Fitting a nanobody to the helical surface of a sigma factor

A helical protein surface that mixes aromatic and aliphatic side chains with lysine and glutamate poses two chemical problems at once. A binder must cover the nonpolar groups closely while leaving the charged ones either paired or exposed to water. The target here was such a surface on an RNA polymerase sigma factor from Bacillota, possibly a single domain of it, and the binder was a nanobody. All structures were modelled, and every verdict on binding is a computed prediction rather than a measurement.

Target sequence: MLLKPQTPEMLLEEKQFQEQVYAVVMKLPEKQAKRIYARYYLGMTVNEIAEVEGVDPSRVRDSIRRGLKQLVKYF

Starting nanobody: EVQLQASGGGFVQPGGSLRLSCAASGAISNVISVGWFRQAPGKEREFVSAIIVFGGPTHYYADSVKGRFTISRDNSKNTVYLQMNSLRAEDTATYYCAWQVSRSSPSISTYWGQGTQVTVSS

A model of the two together, with the target as the first chain:
Amino acid sequence: MLLKPQTPEMLLEEKQFQEQVYAVVMKLPEKQAKRIYARYYLGMTVNEIAEVEGVDPSRVRDSIRRGLKQLVKYF
Amino acid sequence: EVQLQASGGGFVQPGGSLRLSCAASGAISNVISVGWFRQAPGKEREFVSAIIVFGGPTHYYADSVKGRFTISRDNSKNTVYLQMNSLRAEDTATYYCAWQVSRSSPSISTYWGQGTQVTVSS
């Protein structure tokens, strides 16, 4: 993840951030939700996710980017 | 409270097999994902395999173990397994199981087992 920088307040609110991210991720279309979960909650690479799904890595990368854009609207 | 008991580690020669088990007990409600991670000395914990349960189960594997390891789950026993075949020296690590559960929406909690050692050596 290329997010920068993290503030001390974000560290203190890790539990609330996880709760917010999870709840919002579940509002996304299923494929986007699973890709974001695999990427950020499981720490998988885009290539690894793409191999499981049998699709090109660029499709996974673009899907995650679009899903993250939608997540920002809820914060 | 969820308690995880991991087992099945040991010493094997290269090419050997091991089966890890991770049994969960306690207040298990909505399981979001279950999986295995590993950590070798001096390295960061890395993803090995997981089942993402929501939206229908999907099985994931790290590139380094794909084709050799198989994750499975027995819901009636609240247990996840990792069948490890064709083991290599680089698979030597402490293996940790992790369960992510939702106790009340939208809350999510992660539970870790104590770890089980896998050593692959001649």

Residues are numbered sequentially along each chain, without an antibody numbering scheme. In the starting model, the nanobody's CDR1 lay against target Tyr37, CDR2 gathered around Lys34, and CDR3 reached the helix bearing Glu19 and Tyr22. Framework residues covered target Leu42 and Met44 and formed a salt bridge to Glu51. Each mutant was made from the best design so far, called the reference, and compared with it. All substitutions were in the nanobody.

The I32L+T58W mutant looked like a step backward in the predictions. In the reference, Ile32 of CDR1 rested on target Tyr22 and Tyr37, and Thr58 of CDR2 hydrogen-bonded to target Lys34. The mutant could not be placed reliably on the target. Tryptophan is much larger than threonine and lacks its hydroxyl, but the two substitutions could not be judged separately.

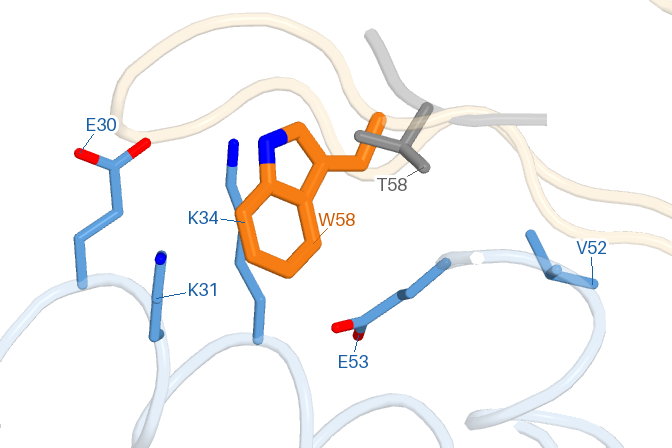
T58W beside target Glu30, Lys31, Lys34, Val52 and Glu53, with the old side chain gray, the new one orange and target residues blue. Here and below, any dashes link polar atoms that lie close in one sampled model; the text follows the consensus of the predictions, so the two can differ.

In silico, the affinity of I32F+I52F was on par with the reference. Phe32 kept target Tyr37 and exchanged Tyr22 for Met26. In CDR2, Ile52 had touched target Lys34, Tyr37, Ala38 and Leu42; Phe52 kept the first two and added Ala33. The binder shifted, its framework gaining contact with target Tyr41 while its Phe54 lost hold of Ala33 and Lys34. Gains and losses apparently cancelled, and the reference stayed.

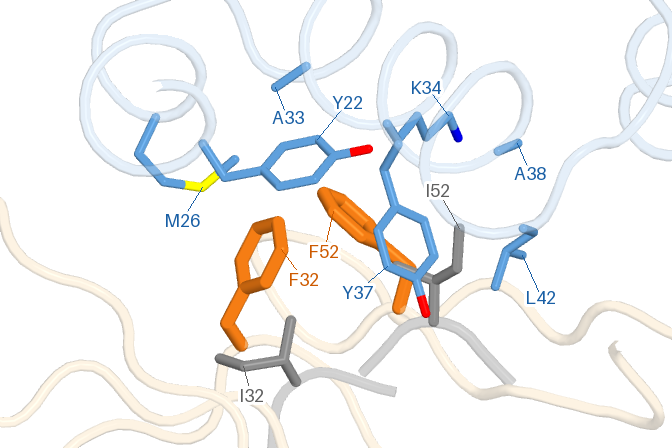
I32F+I52F among target Tyr22, Met26, Ala33, Lys34, Tyr37, Ala38 and Leu42.

With P57F, the modelled interaction was weakened. Pro57 of CDR2 had only grazed target Lys34, yet the mutant had no dependable binding mode. So small a contact hardly explains the loss; proline's rigid ring may have helped to shape the loop.

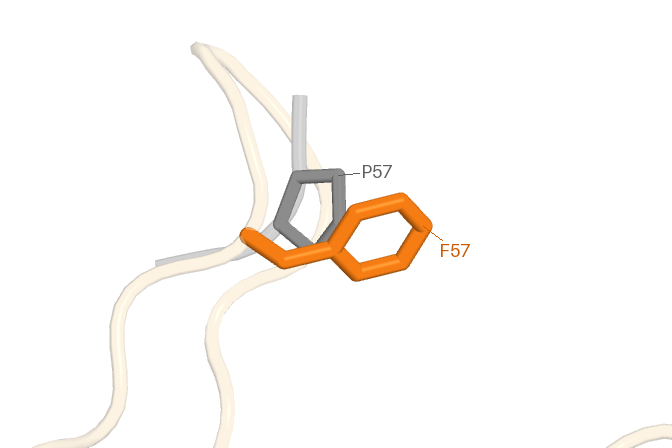
P57F, with no target residue near enough to be drawn.

If tested, Q100L would be expected to come out behind the reference. Gln100 of CDR3 had hydrogen-bonded to target Tyr37. Leucine cannot make that bond, and no convincing complex emerged to show what it did instead.

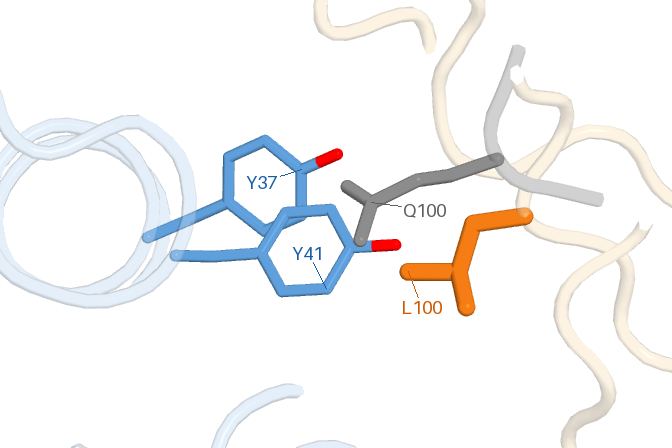
Q100L near target Tyr37 and Tyr41.

Swapped into the reference, Q100V boosted predicted binding and was carried forward. Valine also gave up the hydrogen bond and only brushed target Tyr37, so loss of that bond could not by itself explain the leucine result. The contacts did not account for the gain, but a short, beta-branched side chain may have fitted beside the target's tyrosines better than a longer one.

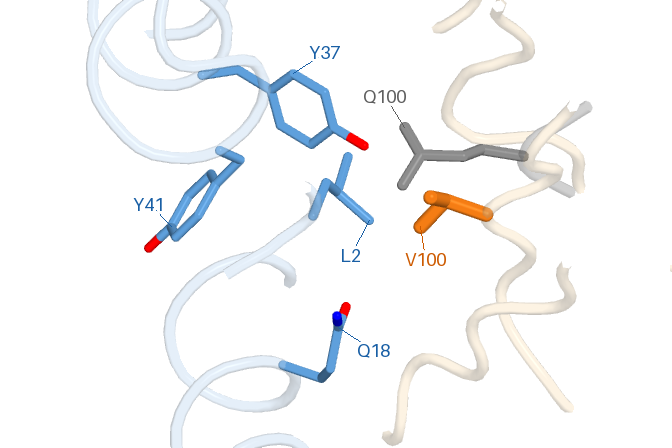
Q100V with target Leu2, Gln18, Tyr37 and Tyr41.

In I52L+P106G, predicted recognition of the target was poorer than in the new reference. Leu52 kept target Lys34 and Tyr37 but no longer reached Ala38 or Leu42. In CDR3, Pro106 had rested on target Tyr22, whereas glycine merely skimmed Ala23. Glycine also makes a loop more flexible, although either substitution could have been responsible.

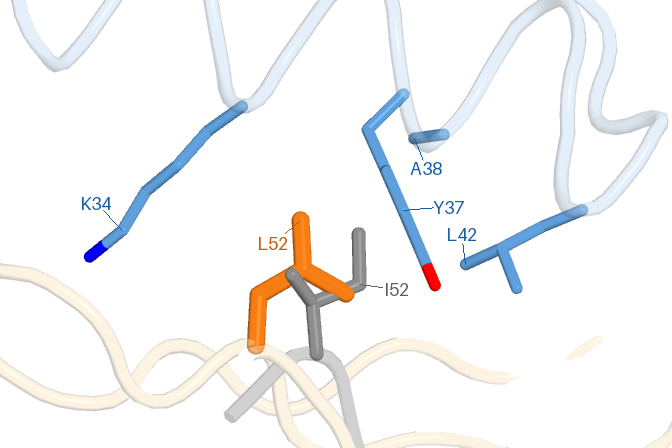
I52L against target Lys34, Tyr37, Ala38 and Leu42.

The S33A+T110I mutant appeared, by computation, to lose ground. Ser33 of CDR1 had packed against target Tyr37 and hydrogen-bonded to it, while Thr110 of CDR3 lay just within reach of Gln18. The mutant bound in a different orientation, with Ile110 on target Phe17, Val21 and Phe75, and Ala33 near Val72. Removing a polar anchor while adding a hydrophobic group may have drawn the binder to a less favorable patch.

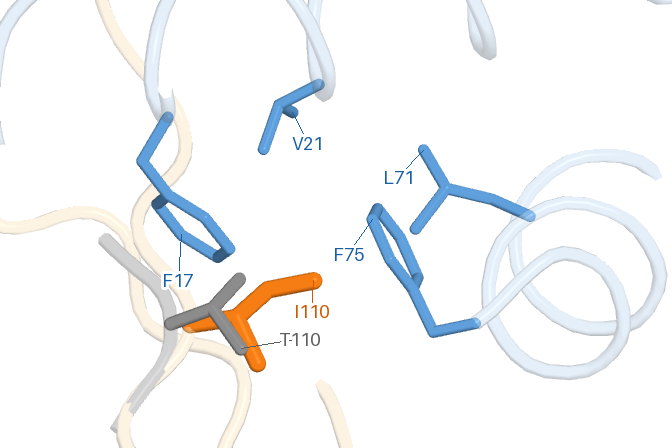
T110I with target Phe17, Val21, Leu71 and Phe75, the old binder superimposed on the new pose.

The computed affinity of A50W+G55K declined relative to the reference. Both positions lie in CDR2. Trp50 touched target Leu42, as alanine already had. Gly55 had made only glancing contact with target Glu30 and Lys34, whereas Lys55 packed against Met26, Glu30 and Ala33, hydrogen-bonded to the backbone of Met26 and Leu28, and bonded to Lys34 through its own backbone. These additions did not explain the decline; crowding or loop strain may have outweighed them.

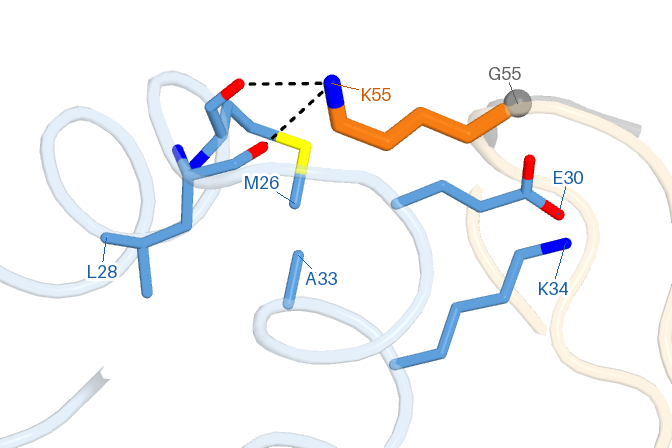
G55K with target Met26, Leu28, Glu30, Ala33 and Lys34.

With I52L+T110D, the predicted interaction was strengthened, and this mutant became the reference. Leu52 again gave up target Ala38 and Leu42. Asp110 replaced threonine's faint contact with target Gln18 by a hydrogen bond to Tyr41, and the binder's Ile32 gained contact with Met26. A carboxylate is a good acceptor for a tyrosine hydroxyl, which made aspartate a plausible contributor, though neither substitution was tried alone.

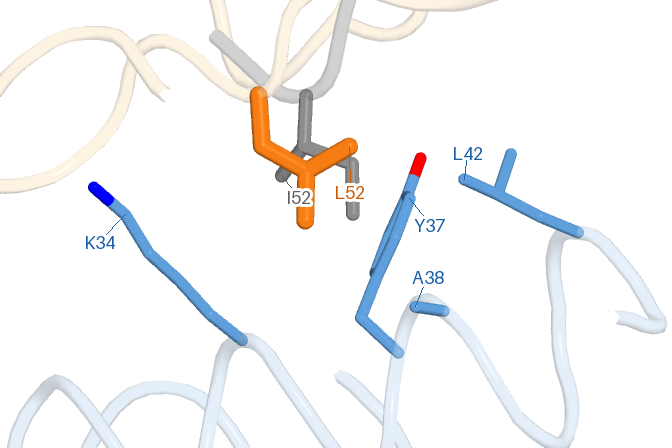
I52L beside target Lys34, Tyr37, Ala38 and Leu42.

In an experiment, D110L would be expected to fall far behind the reference. Leucine removed the hydrogen bond to target Tyr41, and the complex could no longer be modelled with confidence. Together with the earlier isoleucine mutant, this suggested that position 110 was better filled by a polar side chain than by a hydrophobic one.

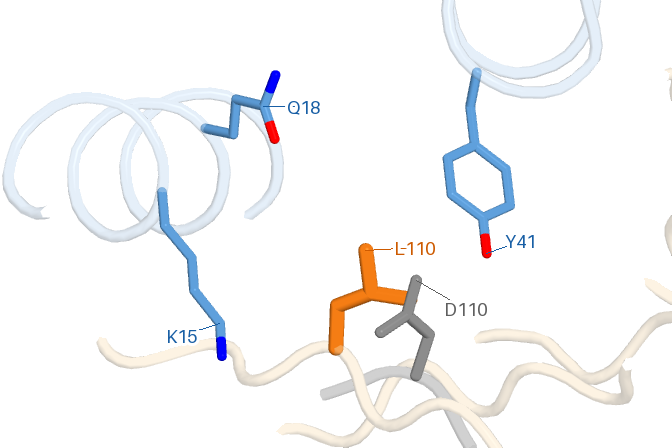
D110L near target Lys15, Gln18 and Tyr41.

Introducing L52F impaired modelled binding. The ring retained leucine's contacts with target Lys34 and Tyr37 and added Ala33, but the binder shifted. Its framework gained contacts, while Ile32 left target Tyr37 and Phe54 lost its backbone hydrogen bond to Lys34. Both mutants carrying Phe52 had now moved and lost that bond, which suggested that the ring was accommodated at its neighbors' expense.

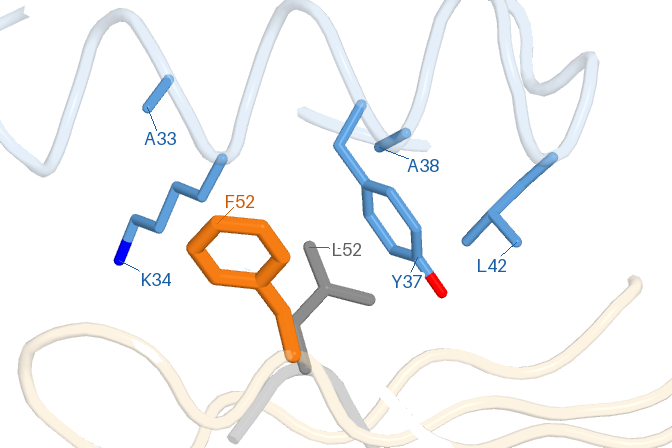
L52F with target Ala33, Lys34, Tyr37, Ala38 and Leu42.

In P106R, predicted recognition was about equal to that of the reference, which was retained. Pro106 had by now settled against target Ala23. Arginine lightly touched Glu19, Gln20 and Ala23 without forming a salt bridge, and the binder's Ile108 gained a main-chain hydrogen bond to Glu19. That bond may have offset the lost packing.

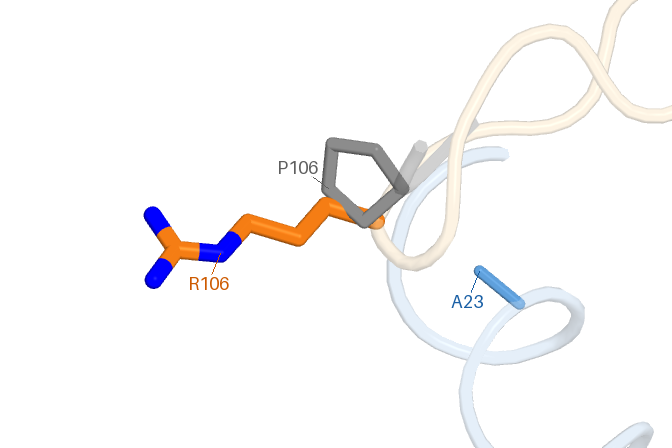
P106R beside target Ala23.

The G55N mutant looked like a setback in the model. Where glycine had scarcely met target Glu30 and Lys34, asparagine packed against Glu30 and hydrogen-bonded to it. As with Lys55, added contacts brought no benefit. Possibly the loop relied on glycine's backbone freedom, or the bond did not repay the cost of stripping water from the glutamate.

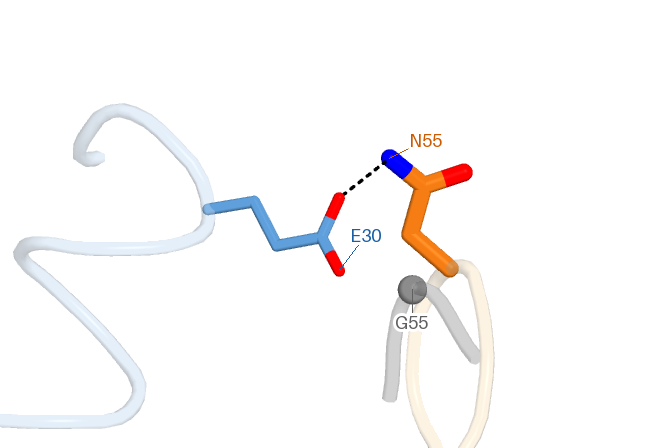
G55N beside target Glu30.

In silico, the affinity of S107T fell below that of the reference. Ser107 of CDR3 had packed against target Glu19, whereas threonine only brushed Glu19 and Ala23, and the binder's Ile108 took up the contact. The extra methyl group may have kept the loop from sitting as closely on the helix.

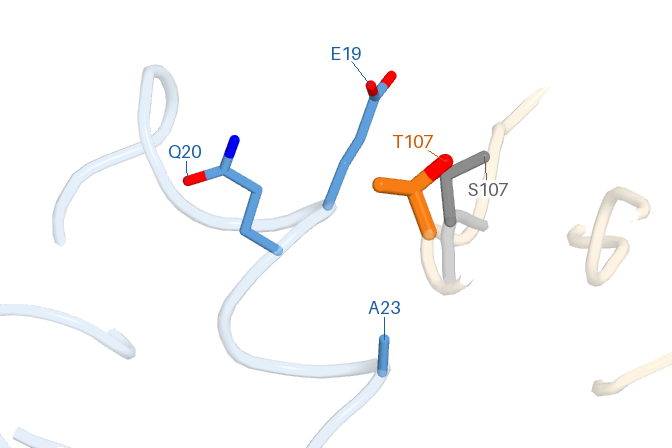
S107T with target Glu19, Gln20 and Ala23.

With P57V+P106G, the computed interaction was weakened. Val57 stayed as marginal to target Lys34 as proline had been, Gly106 loosened the contact with Ala23, and the binder's Thr58 stopped packing against Lys34. Removing a proline from each of two loops probably left them less ordered, though the cost could not be assigned to either.

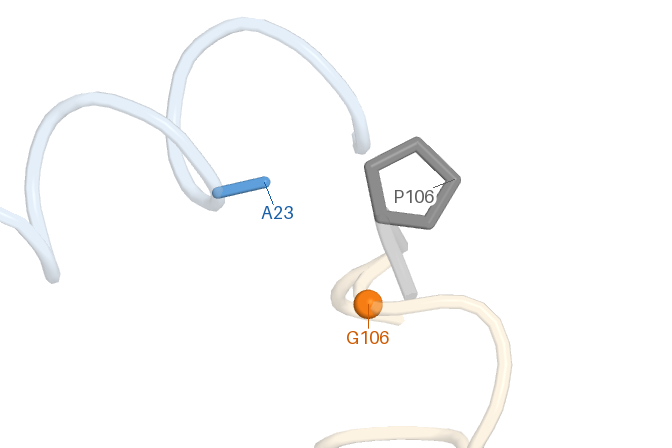
P106G beside target Ala23.

At the bench, L52I+V100Q would be predicted to finish far behind the reference. These reversions restored the contacts of Ile52 with target Ala38 and Leu42, and Gly55 gained a backbone bond to Lys34. However, Val100 had come to pack against target Tyr41, whereas glutamine only grazed Tyr37. The binder also lost the packing of Thr58 on Lys34 and a hydrogen bond from framework Tyr60 to target Glu53. The result agreed with the earlier preference for valine, without isolating the effect of position 52.

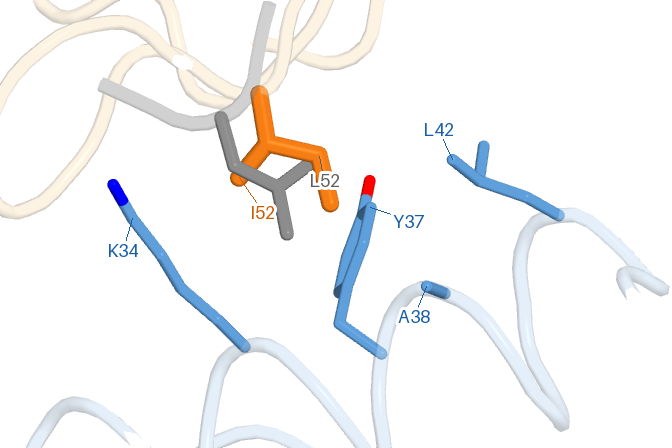
L52I with target Lys34, Tyr37, Ala38 and Leu42.

Placed in the reference, G56S improved predicted binding and was kept. Gly56 of CDR2 had hydrogen-bonded through its backbone to target Lys34; with serine, the backbone bonded to Glu30 as well. The binder's Phe54 gained contact with target Val25, Pro106 with Tyr22, and Ile108 with Gln18, while Ile32 and Phe54 left Met26 and Asp110 lost its bond to Tyr41. Serine may have steadied the loop in a shape that presented its backbone to both charged residues.

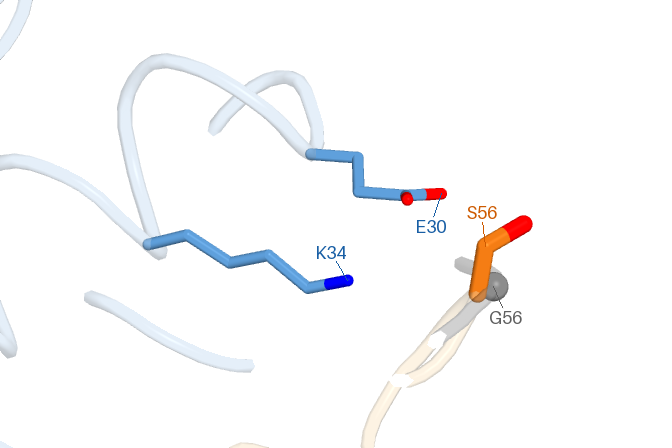
G56S with target Glu30 and Lys34.

This mutant, carrying I52L+G56S+Q100V+T110D, was the best design overall. Its interface was modelled with confidence, and its predicted binding was far better than that of the starting nanobody.

Final sequence: EVQLQASGGGFVQPGGSLRLSCAASGAISNVISVGWFRQAPGKEREFVSAILVFGSPTHYYADSVKGRFTISRDNSKNTVYLQMNSLRAEDTATYYCAWVVSRSSPSISDYWGQGTQVTVSS

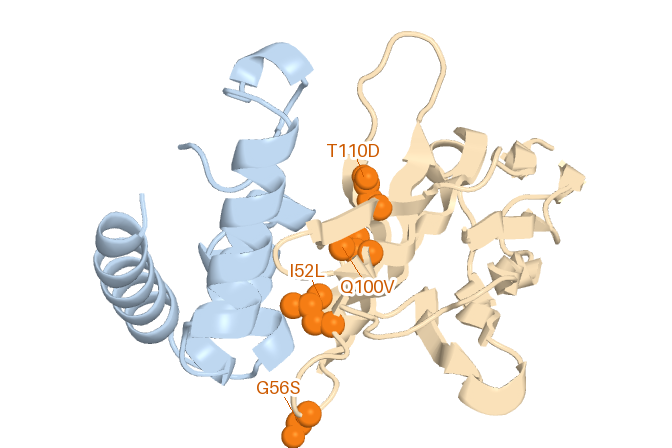
The final complex, with the target pale blue, the binder pale orange and the side chains that differ from the start shown as orange spheres.

The predictions favored a binder that covered the target's tyrosines with modestly sized side chains. Ile32, Ser33 and Leu52 met target Tyr37, with serine supplying a hydrogen bond, and the compact Val100 met Tyr41. Ser105, Pro106 and Ile108 enclosed target Tyr22. The charged pair Glu30 and Lys34 was served largely by the CDR2 backbone at Phe54 and Ser56, helped by the hydroxyl of Thr58. In the framework, Phe47 and Tyr60 provided aromatic cover for target Leu42 and Met44, and Lys66 paired with Glu51, although these three binder positions were never varied.

The models also favored glycine at binder position 55, proline at 57, serine at 107 and aspartate at 110, even though the aspartate's bond to target Tyr41 did not persist. They argued against leucine at 100 or 110, phenylalanine at 52 on its own, and pairs of substitutions that put glycine at 106, where arginine was tolerated. Extra bulk and extra contacts were poor guides on this surface, where the predictions preferred small substitutions that left the loops seated on the helices.